Client: What is the starting design, and how does it sit on its target?

Consultant: It is a nanobody against a CdiI immunity protein domain-containing protein. Every structure and binding outcome here is a prediction, with no experiment behind it.

Client: These are the sequences, numbered sequentially along each chain rather than by an antibody scheme.

Target: MPVQKYKKYYTLMFDQNKELFDHFAKIHHGYQADPSAWSDQFHQVGQDIKDVMRDWERRLCSGTERGHYAQYSSKLAEKFWLEIKQEFPLIDEVGLIKKQLAHSRLLKK

Starting nanobody: QVQLVESGGALVQPGGSLRLSCAASGFPFRLYYMRWYRQAPGKEREWVAGMRGYSGSTSYEDSVKGRFTISRDDARNTVYLQMNSLKPEDTAVYYCNVGIYGDYWGQGTQVTVSS

This is the structural model for those sequences.
Amino acid sequence: MPVQKYKKYYTLMFDQNKELFDHFAKIHHGYQADPSAWSDQFHQVGQDIKDVMRDWERRLCSGTERGHYAQYSSKLAEKFWLEIKQEFPLIDEVGLIKKQLAHSRLLKK
Amino acid sequence: QVQLVESGGALVQPGGSLRLSCAASGFPFRLYYMRWYRQAPGKEREWVAGMRGYSGSTSYEDSVKGRFTISRDDARNTVYLQMNSLKPEDTAVYYCNVGIYGDYWGQGTQVTVSS
């Protein structure tokens, strides 16, 4: 069975950054259970995680975001992020703490 | 257990250079954001520079940009601060820092820039 492109790219992203993603999985699990105890690691390591995820999203969508393929690129990106959120459901919280400016505080520190 | 040990502070003339070191242990050093702070007598501790572990991205407080360079050696678990064109205003105790289960700090190293 052919592997869907977004699943292949998710696997490659993880495999090529395995130490980072394995460590973040532990942090993410801790953050789900106790956000205040894990907040610093979650947002600190999570920033690098999101940068890698955005880079691989760009690679996934390369050559499909122009002309007739723009809608196709948007669908690939959507499925890629759904694949991410199966493992990392709180990924969108990286950089945010319940409408507080903790992200600005972490960046200045 | 997390440990941070700063070294390399000294008395130096204005315009001089120093390199500070921070030896780190007890965490996966190469994955973590390492920071330098400083505290002058009677003042609050202030952020100086930071370097992300994985990406290697650096950032600096405006007053030290172009003069100070943060770097790291992942094989030695050590972060550095190269300080050039030193000014009397740079006189402070310099601390390294990592955020993991709360903030961890070293004991600091004294830099004195005296004319």

Consultant: The site is mostly helical. In CDR1, binder P28, L31 and Y32 gather around target H23, while R30 pairs with target E19. In CDR2, binder R52 meets the target's acidic D48 and D51, and Y54 lies against target L20 and V52. CDR3 reaches target W38, Q41 and Q44, with binder D103 near the like-charged target D40.

Client: The first round is Y101K, in CDR3, where the tyrosine rests against target W38 and Q41. What happens?

Consultant: Computed binding goes up sharply, and this becomes the baseline. The lysine keeps the W38 contact, the backbone of binder G102 gains a hydrogen bond to target D40, and binder D103 no longer sits near D40. The loop probably settles into a position with less charge repulsion.

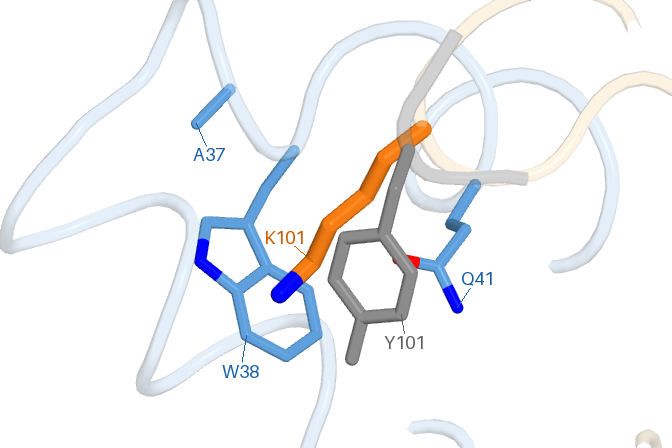
Y101K beside target A37, W38 and Q41, with the old side chain gray, the new one orange and target residues blue. Only one of the repeated predictions is pictured each time, with dashes for its possible hydrogen bonds; the text counts only contacts that most of the models share.

Client: What about K101H, replacing that lysine on target W38?

Consultant: Predicted affinity is lower, so the lysine stays. Histidine still touches W38 and adds a hydrogen bond to the backbone of target A37, while binder Y54 loses its packing on target N17. Giving up positive charge near target D40 may cost more than the new bond returns.

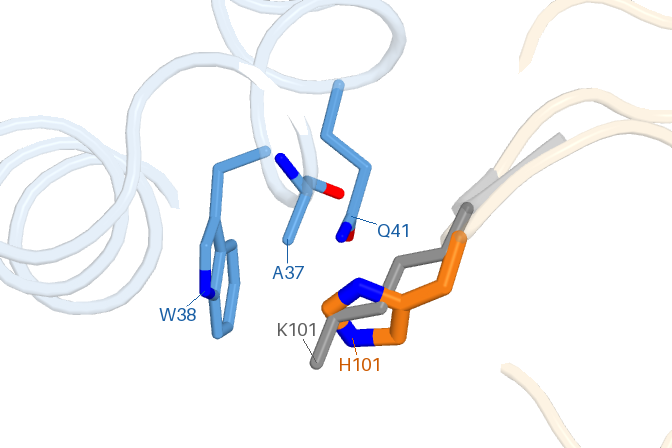
K101H with target A37, W38 and Q41.

Client: Next come R52T and Y54Q in CDR2. The arginine touches target Q47 and forms salt bridges with D48 and D51; the tyrosine hydrogen-bonds to target N17 and lies on L20 and D48.

Consultant: Predicted binding is greatly reduced, and no reliable placement emerges. The pair removes both a positive charge facing an acidic patch and a broad ring, so either loss could be responsible.

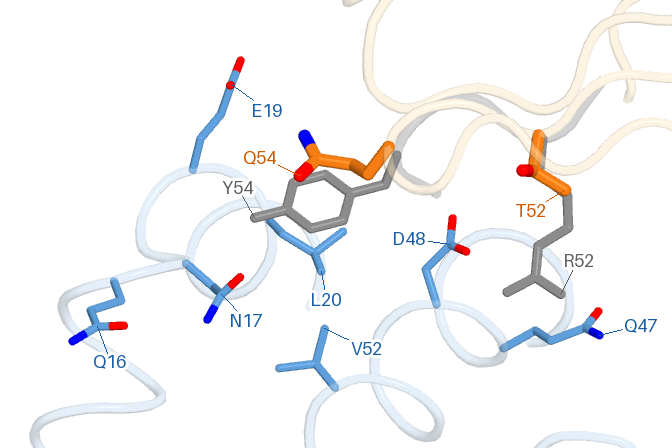
R52T and Y54Q laid onto the baseline pose, near target N17, L20, Q47 and D48.

Client: And L31R with I100R? The CDR1 leucine nestles against target E19, L20 and H23, and the CDR3 isoleucine against target Q41.

Consultant: Together they are predicted to be very damaging, leaving the nanobody's position uncertain. Long, charged side chains may fit poorly where compact hydrophobic ones sit, though their separate effects are unknown.

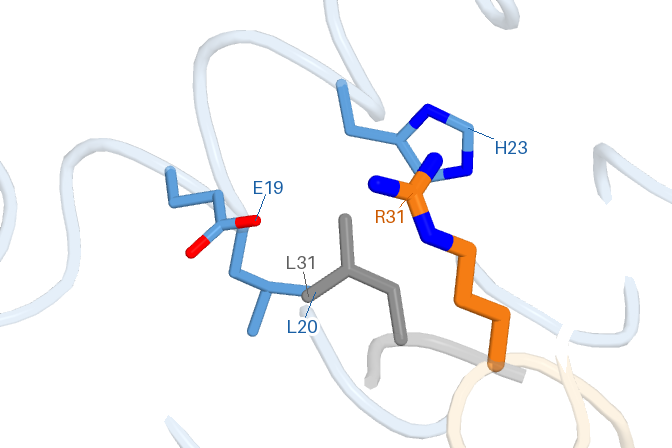
L31R with target E19, L20 and H23.

Client: How do Y32M, R35Y and K101V fare? Binder Y32 now hydrogen-bonds to target H23 and Q41 and touches Q44 and V45. Binder R35 is near the like-charged target R105, and K101 is on target W38.

Consultant: Computed binding goes down steeply, with no dependable structure to inspect. Methionine cannot reproduce the tyrosine's hydroxyl or flat ring, which is a plausible cause, but the other edits may contribute.

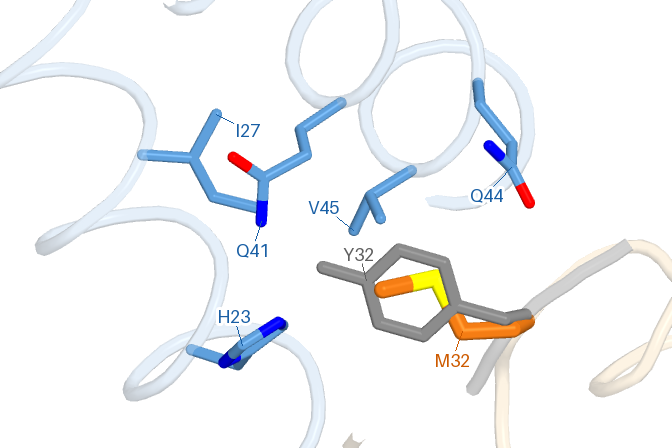
Y32M overlaid on the baseline pose, among target H23, Q41, Q44 and V45.

Client: What does R30T do alone? That CDR1 arginine forms the salt bridge with target E19.

Consultant: It is expected to hurt badly, and the model no longer settles on a binding position. Threonine is short and neutral, so the likely cause is the lost charge pair. As a single edit, it points directly to the importance of R30.

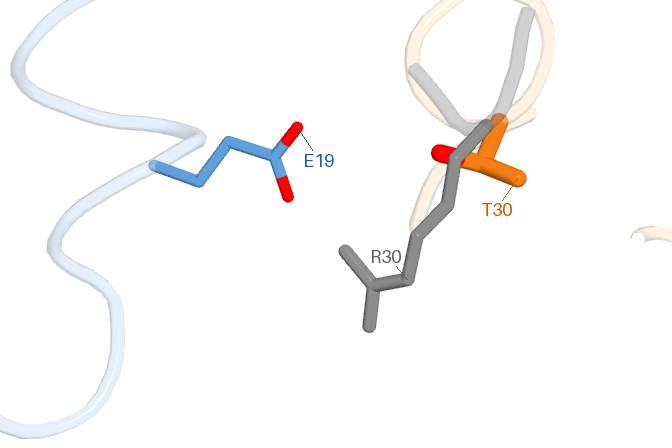
R30T beside target E19.

Client: Then S59D, at a CDR2 serine with no lasting target contact?

Consultant: Predicted binding is essentially unchanged, and the baseline keeps its serine. The aspartate does form a salt bridge with target K109. That lysine ends the target chain and is probably mobile and exposed to water, where a charge pair earns little.

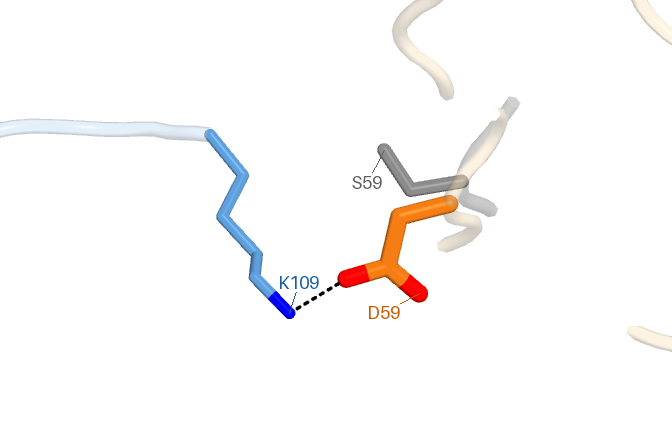
S59D beside target K109.

Client: Take R35Y, Y54L and S55T together. Binder R35 is near target R105, Y54 covers target N17, L20 and D48, and S55 only grazes D48.

Consultant: Predicted affinity is far lower, and the complex has no trustworthy pose. Any relief from removing the repulsion with R105 is evidently not enough. Losing the ring and hydroxyl at 54 may matter, but this round cannot isolate that.

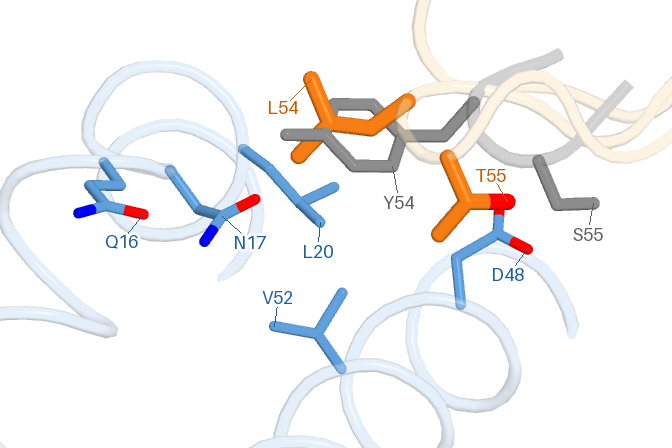
Y54L and S55T with target N17, L20, D48 and V52.

Client: What about D103Y in CDR3? In the baseline, this aspartate forms a salt bridge with target R105.

Consultant: Computed binding goes down, so the aspartate stays. The tyrosine lies against target D40 and L107, but that added packing apparently does not repay the lost charge pair.

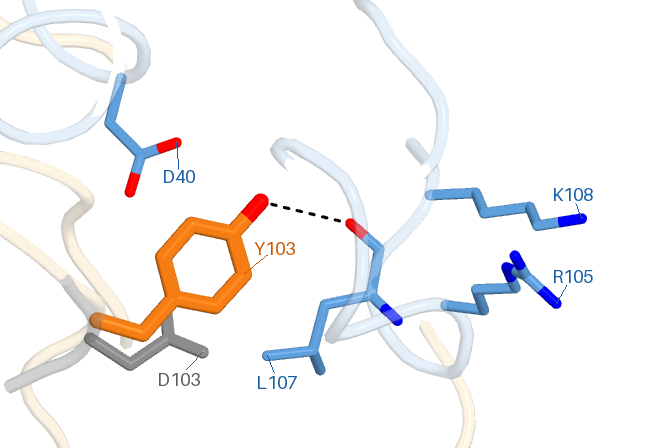
D103Y with target D40, R105 and L107.

Client: Now R30F, L31D and Y54W. These replace the binder's partner for target E19, its leucine against E19, L20 and H23, and its tyrosine at target N17 and L20.

Consultant: The set is expected to hurt severely, and no convincing arrangement is found. Target E19 loses its positive partner and would gain a negative neighbor. That fits the R30T result, although the bulkier tryptophan could also interfere.

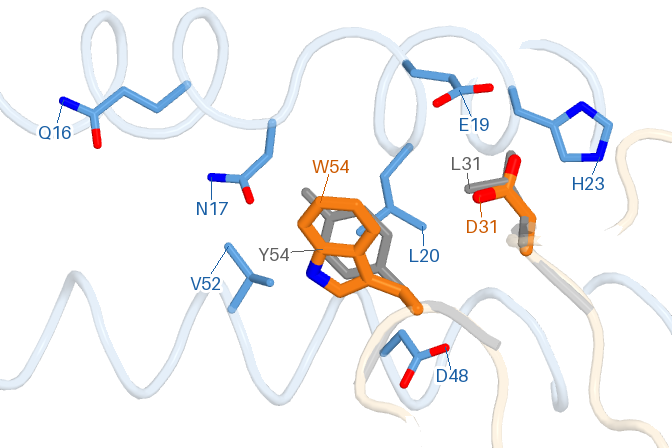
L31D and Y54W laid onto the baseline pose, near target N17, E19, L20 and H23.

Client: And Y32L, Y54R and D103Y? The tyrosines hydrogen-bond to target H23 and Q41 and to target N17, respectively, and the aspartate pairs with target R105.

Consultant: Predicted binding is heavily reduced, with the placement unresolved. D103Y is already unfavorable alone, and removing both tyrosines probably deepens the loss, since each combines packing with hydrogen bonding.

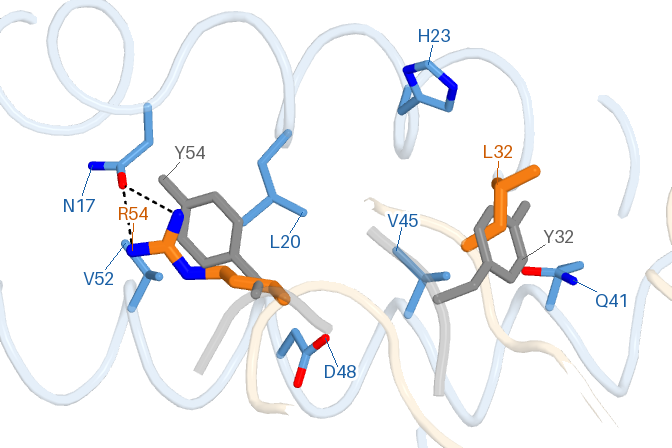
Y32L and Y54R among target N17, L20, H23, Q41 and D48.

Client: What does Y54I show by itself, given the tyrosine's contacts with target N17, L20 and D48?

Consultant: Predicted affinity is lower, and Y54 is retained. Isoleucine still touches L20 and D48 but misses N17, and binder R52 slips off target Q47. Hydrophobic bulk seems to do only part of the job; the tyrosine's reach and hydrogen bond probably supply the rest.

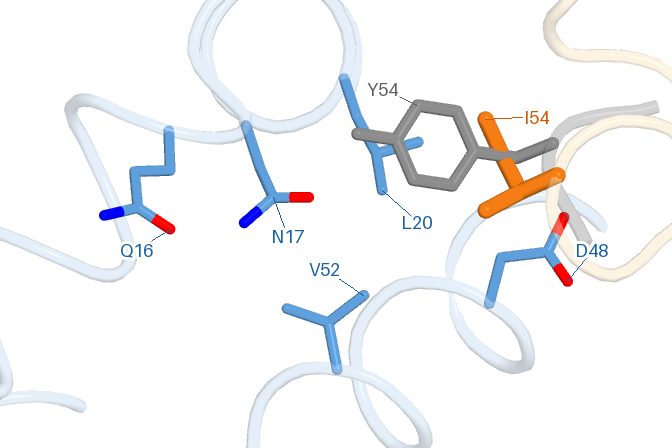
Y54I with target N17, L20, D48 and V52.

Client: How about R52I with Y54W, replacing the arginine at target D48 and D51 and the tyrosine at target N17 and L20?

Consultant: Computed binding goes down a long way, and no pose can be trusted. Isoleucine would leave the acidic patch without its countercharge. Tryptophan appears only alongside other edits, so its own effect is unclear.

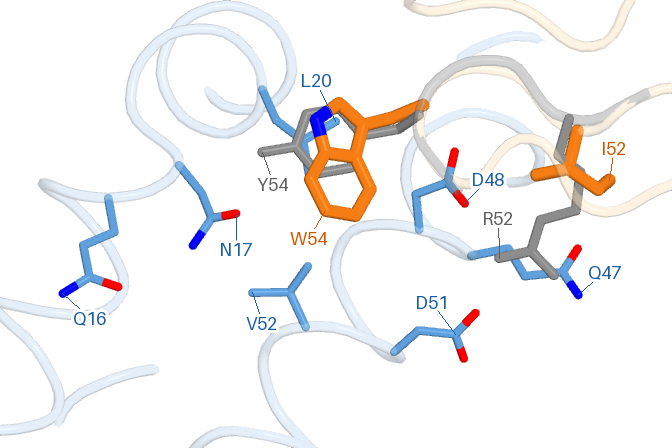
R52I and Y54W overlaid on the baseline pose, near target N17, L20, D48 and D51.

Client: Consider Y33N, S57R and S59D. Binder Y33 in CDR1 touches target Q44 and shares a backbone hydrogen bond with it, while neither CDR2 serine holds a steady contact.

Consultant: The combination is predicted to be advantageous, and all three edits enter the baseline. N33 preserves the Q44 contacts, R57 forms a salt bridge with target D51, and D59 has no stable partner. Binder K101 picks up target Q41, while framework W47 loses target K109. More positive charge at the acidic patch is a plausible explanation, but R57 is never tried alone.

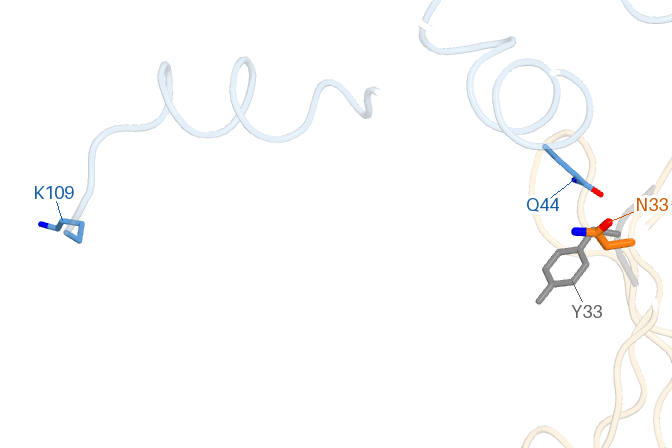
Y33N with target Q44 and K109.

Client: What follows from K101Y and G102N? The lysine now lies on target W38 and Q41, and the glycine just brushes target D40.

Consultant: Predicted binding is reduced, so neither is kept. The tyrosine only skims target A37, D40 and Q41, and the asparagine finds no consistent partner. The loop seems to lose its seat on W38, perhaps because of the tyrosine, perhaps because it needs glycine's flexibility.

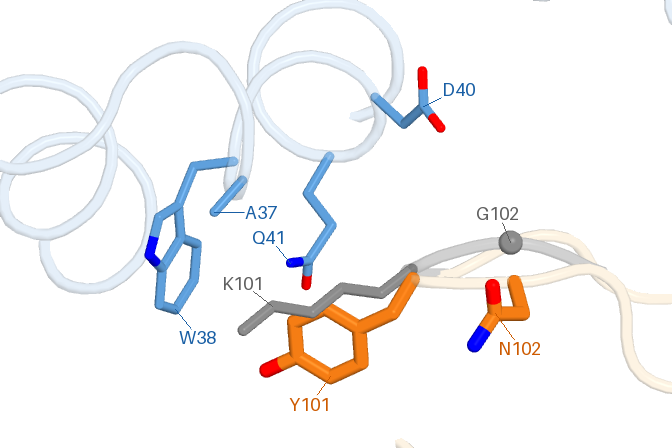
K101Y and G102N with target A37, W38, D40 and Q41.

Client: And G99I with K101F? The CDR3 glycine has a backbone hydrogen bond to target Q44, and the lysine touches target W38 and Q41.

Consultant: Computed binding goes up, and both join the baseline. I99 keeps the backbone bond and adds packing against target D40, while F101 rests on target A37 and W38. Binder Y32 gives up its Q44 contact. Closer nonpolar packing may explain the gain, though neither edit can claim it alone. Position 101 evidently need not be positive in this setting.

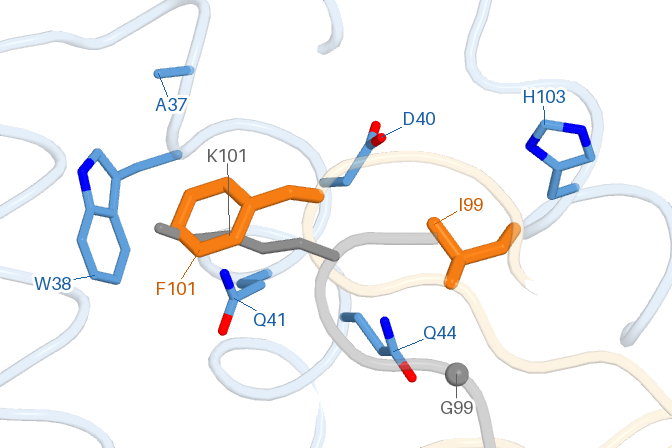
G99I and K101F with target A37, W38, D40, Q41 and Q44.

Client: What about R30A and Y32R? Binder R30 still pairs with target E19, and Y32 hydrogen-bonds to target H23 and Q41 and touches V45.

Consultant: They are predicted to be highly damaging, with no credible docking, so the baseline stands. Both the E19 salt bridge and the tyrosine ring are removed, and an arginine at 32 apparently cannot compensate.

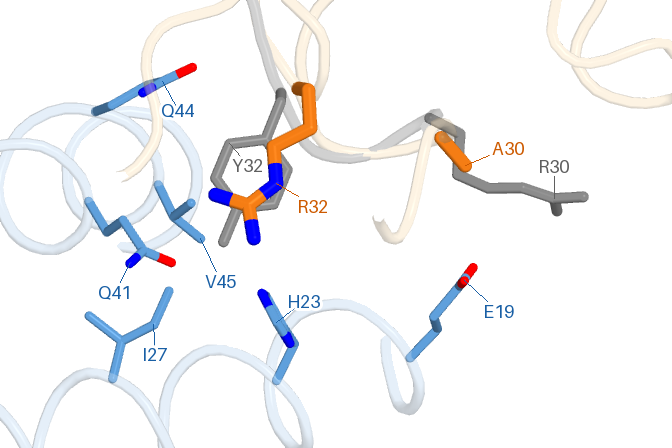
R30A and Y32R laid onto the baseline pose, near target E19, H23, Q41 and V45.

Client: Which design is best overall?

Consultant: The one carrying Y33N, S57R, S59D, G99I and K101F. Its predicted binding is greatly improved over the start, and its interface is modelled with confidence. Binder D59 now rests against target L107.

Final nanobody: QVQLVESGGALVQPGGSLRLSCAASGFPFRLYNMRWYRQAPGKEREWVAGMRGYSGRTDYEDSVKGRFTISRDDARNTVYLQMNSLKPEDTAVYYCNVIIFGDYWGQGTQVTVSS

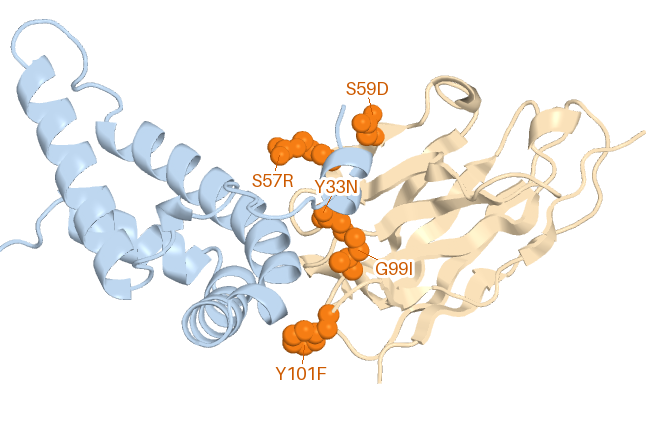
The whole final complex, with the target pale blue, the binder pale orange and side chains that differ from the start as orange spheres.

Client: So what does this target want from a binder?

Consultant: The predictions favor positive side chains facing its acidic residues: binder R30 at target E19, and R52 with R57 at target D48 and D51. They also favor tyrosines that both pack and hydrogen-bond, with Y54 at target N17 and L20, and Y32 at target H23 and Q41. Single edits support R30 and Y54, whereas the case for R52, R57 and Y32 rests on combinations.

Hydrophobic binder L31 and I100 are worth keeping. CDR3 does best when it stays seated on target W38, through lysine at 101 or, better, phenylalanine together with I99. The predictions argue against histidine or tyrosine at 101, against trading binder D103 for tyrosine, and above all against removing the charge partner of target E19. An extra salt bridge to the target's terminal K109 is expected to add little.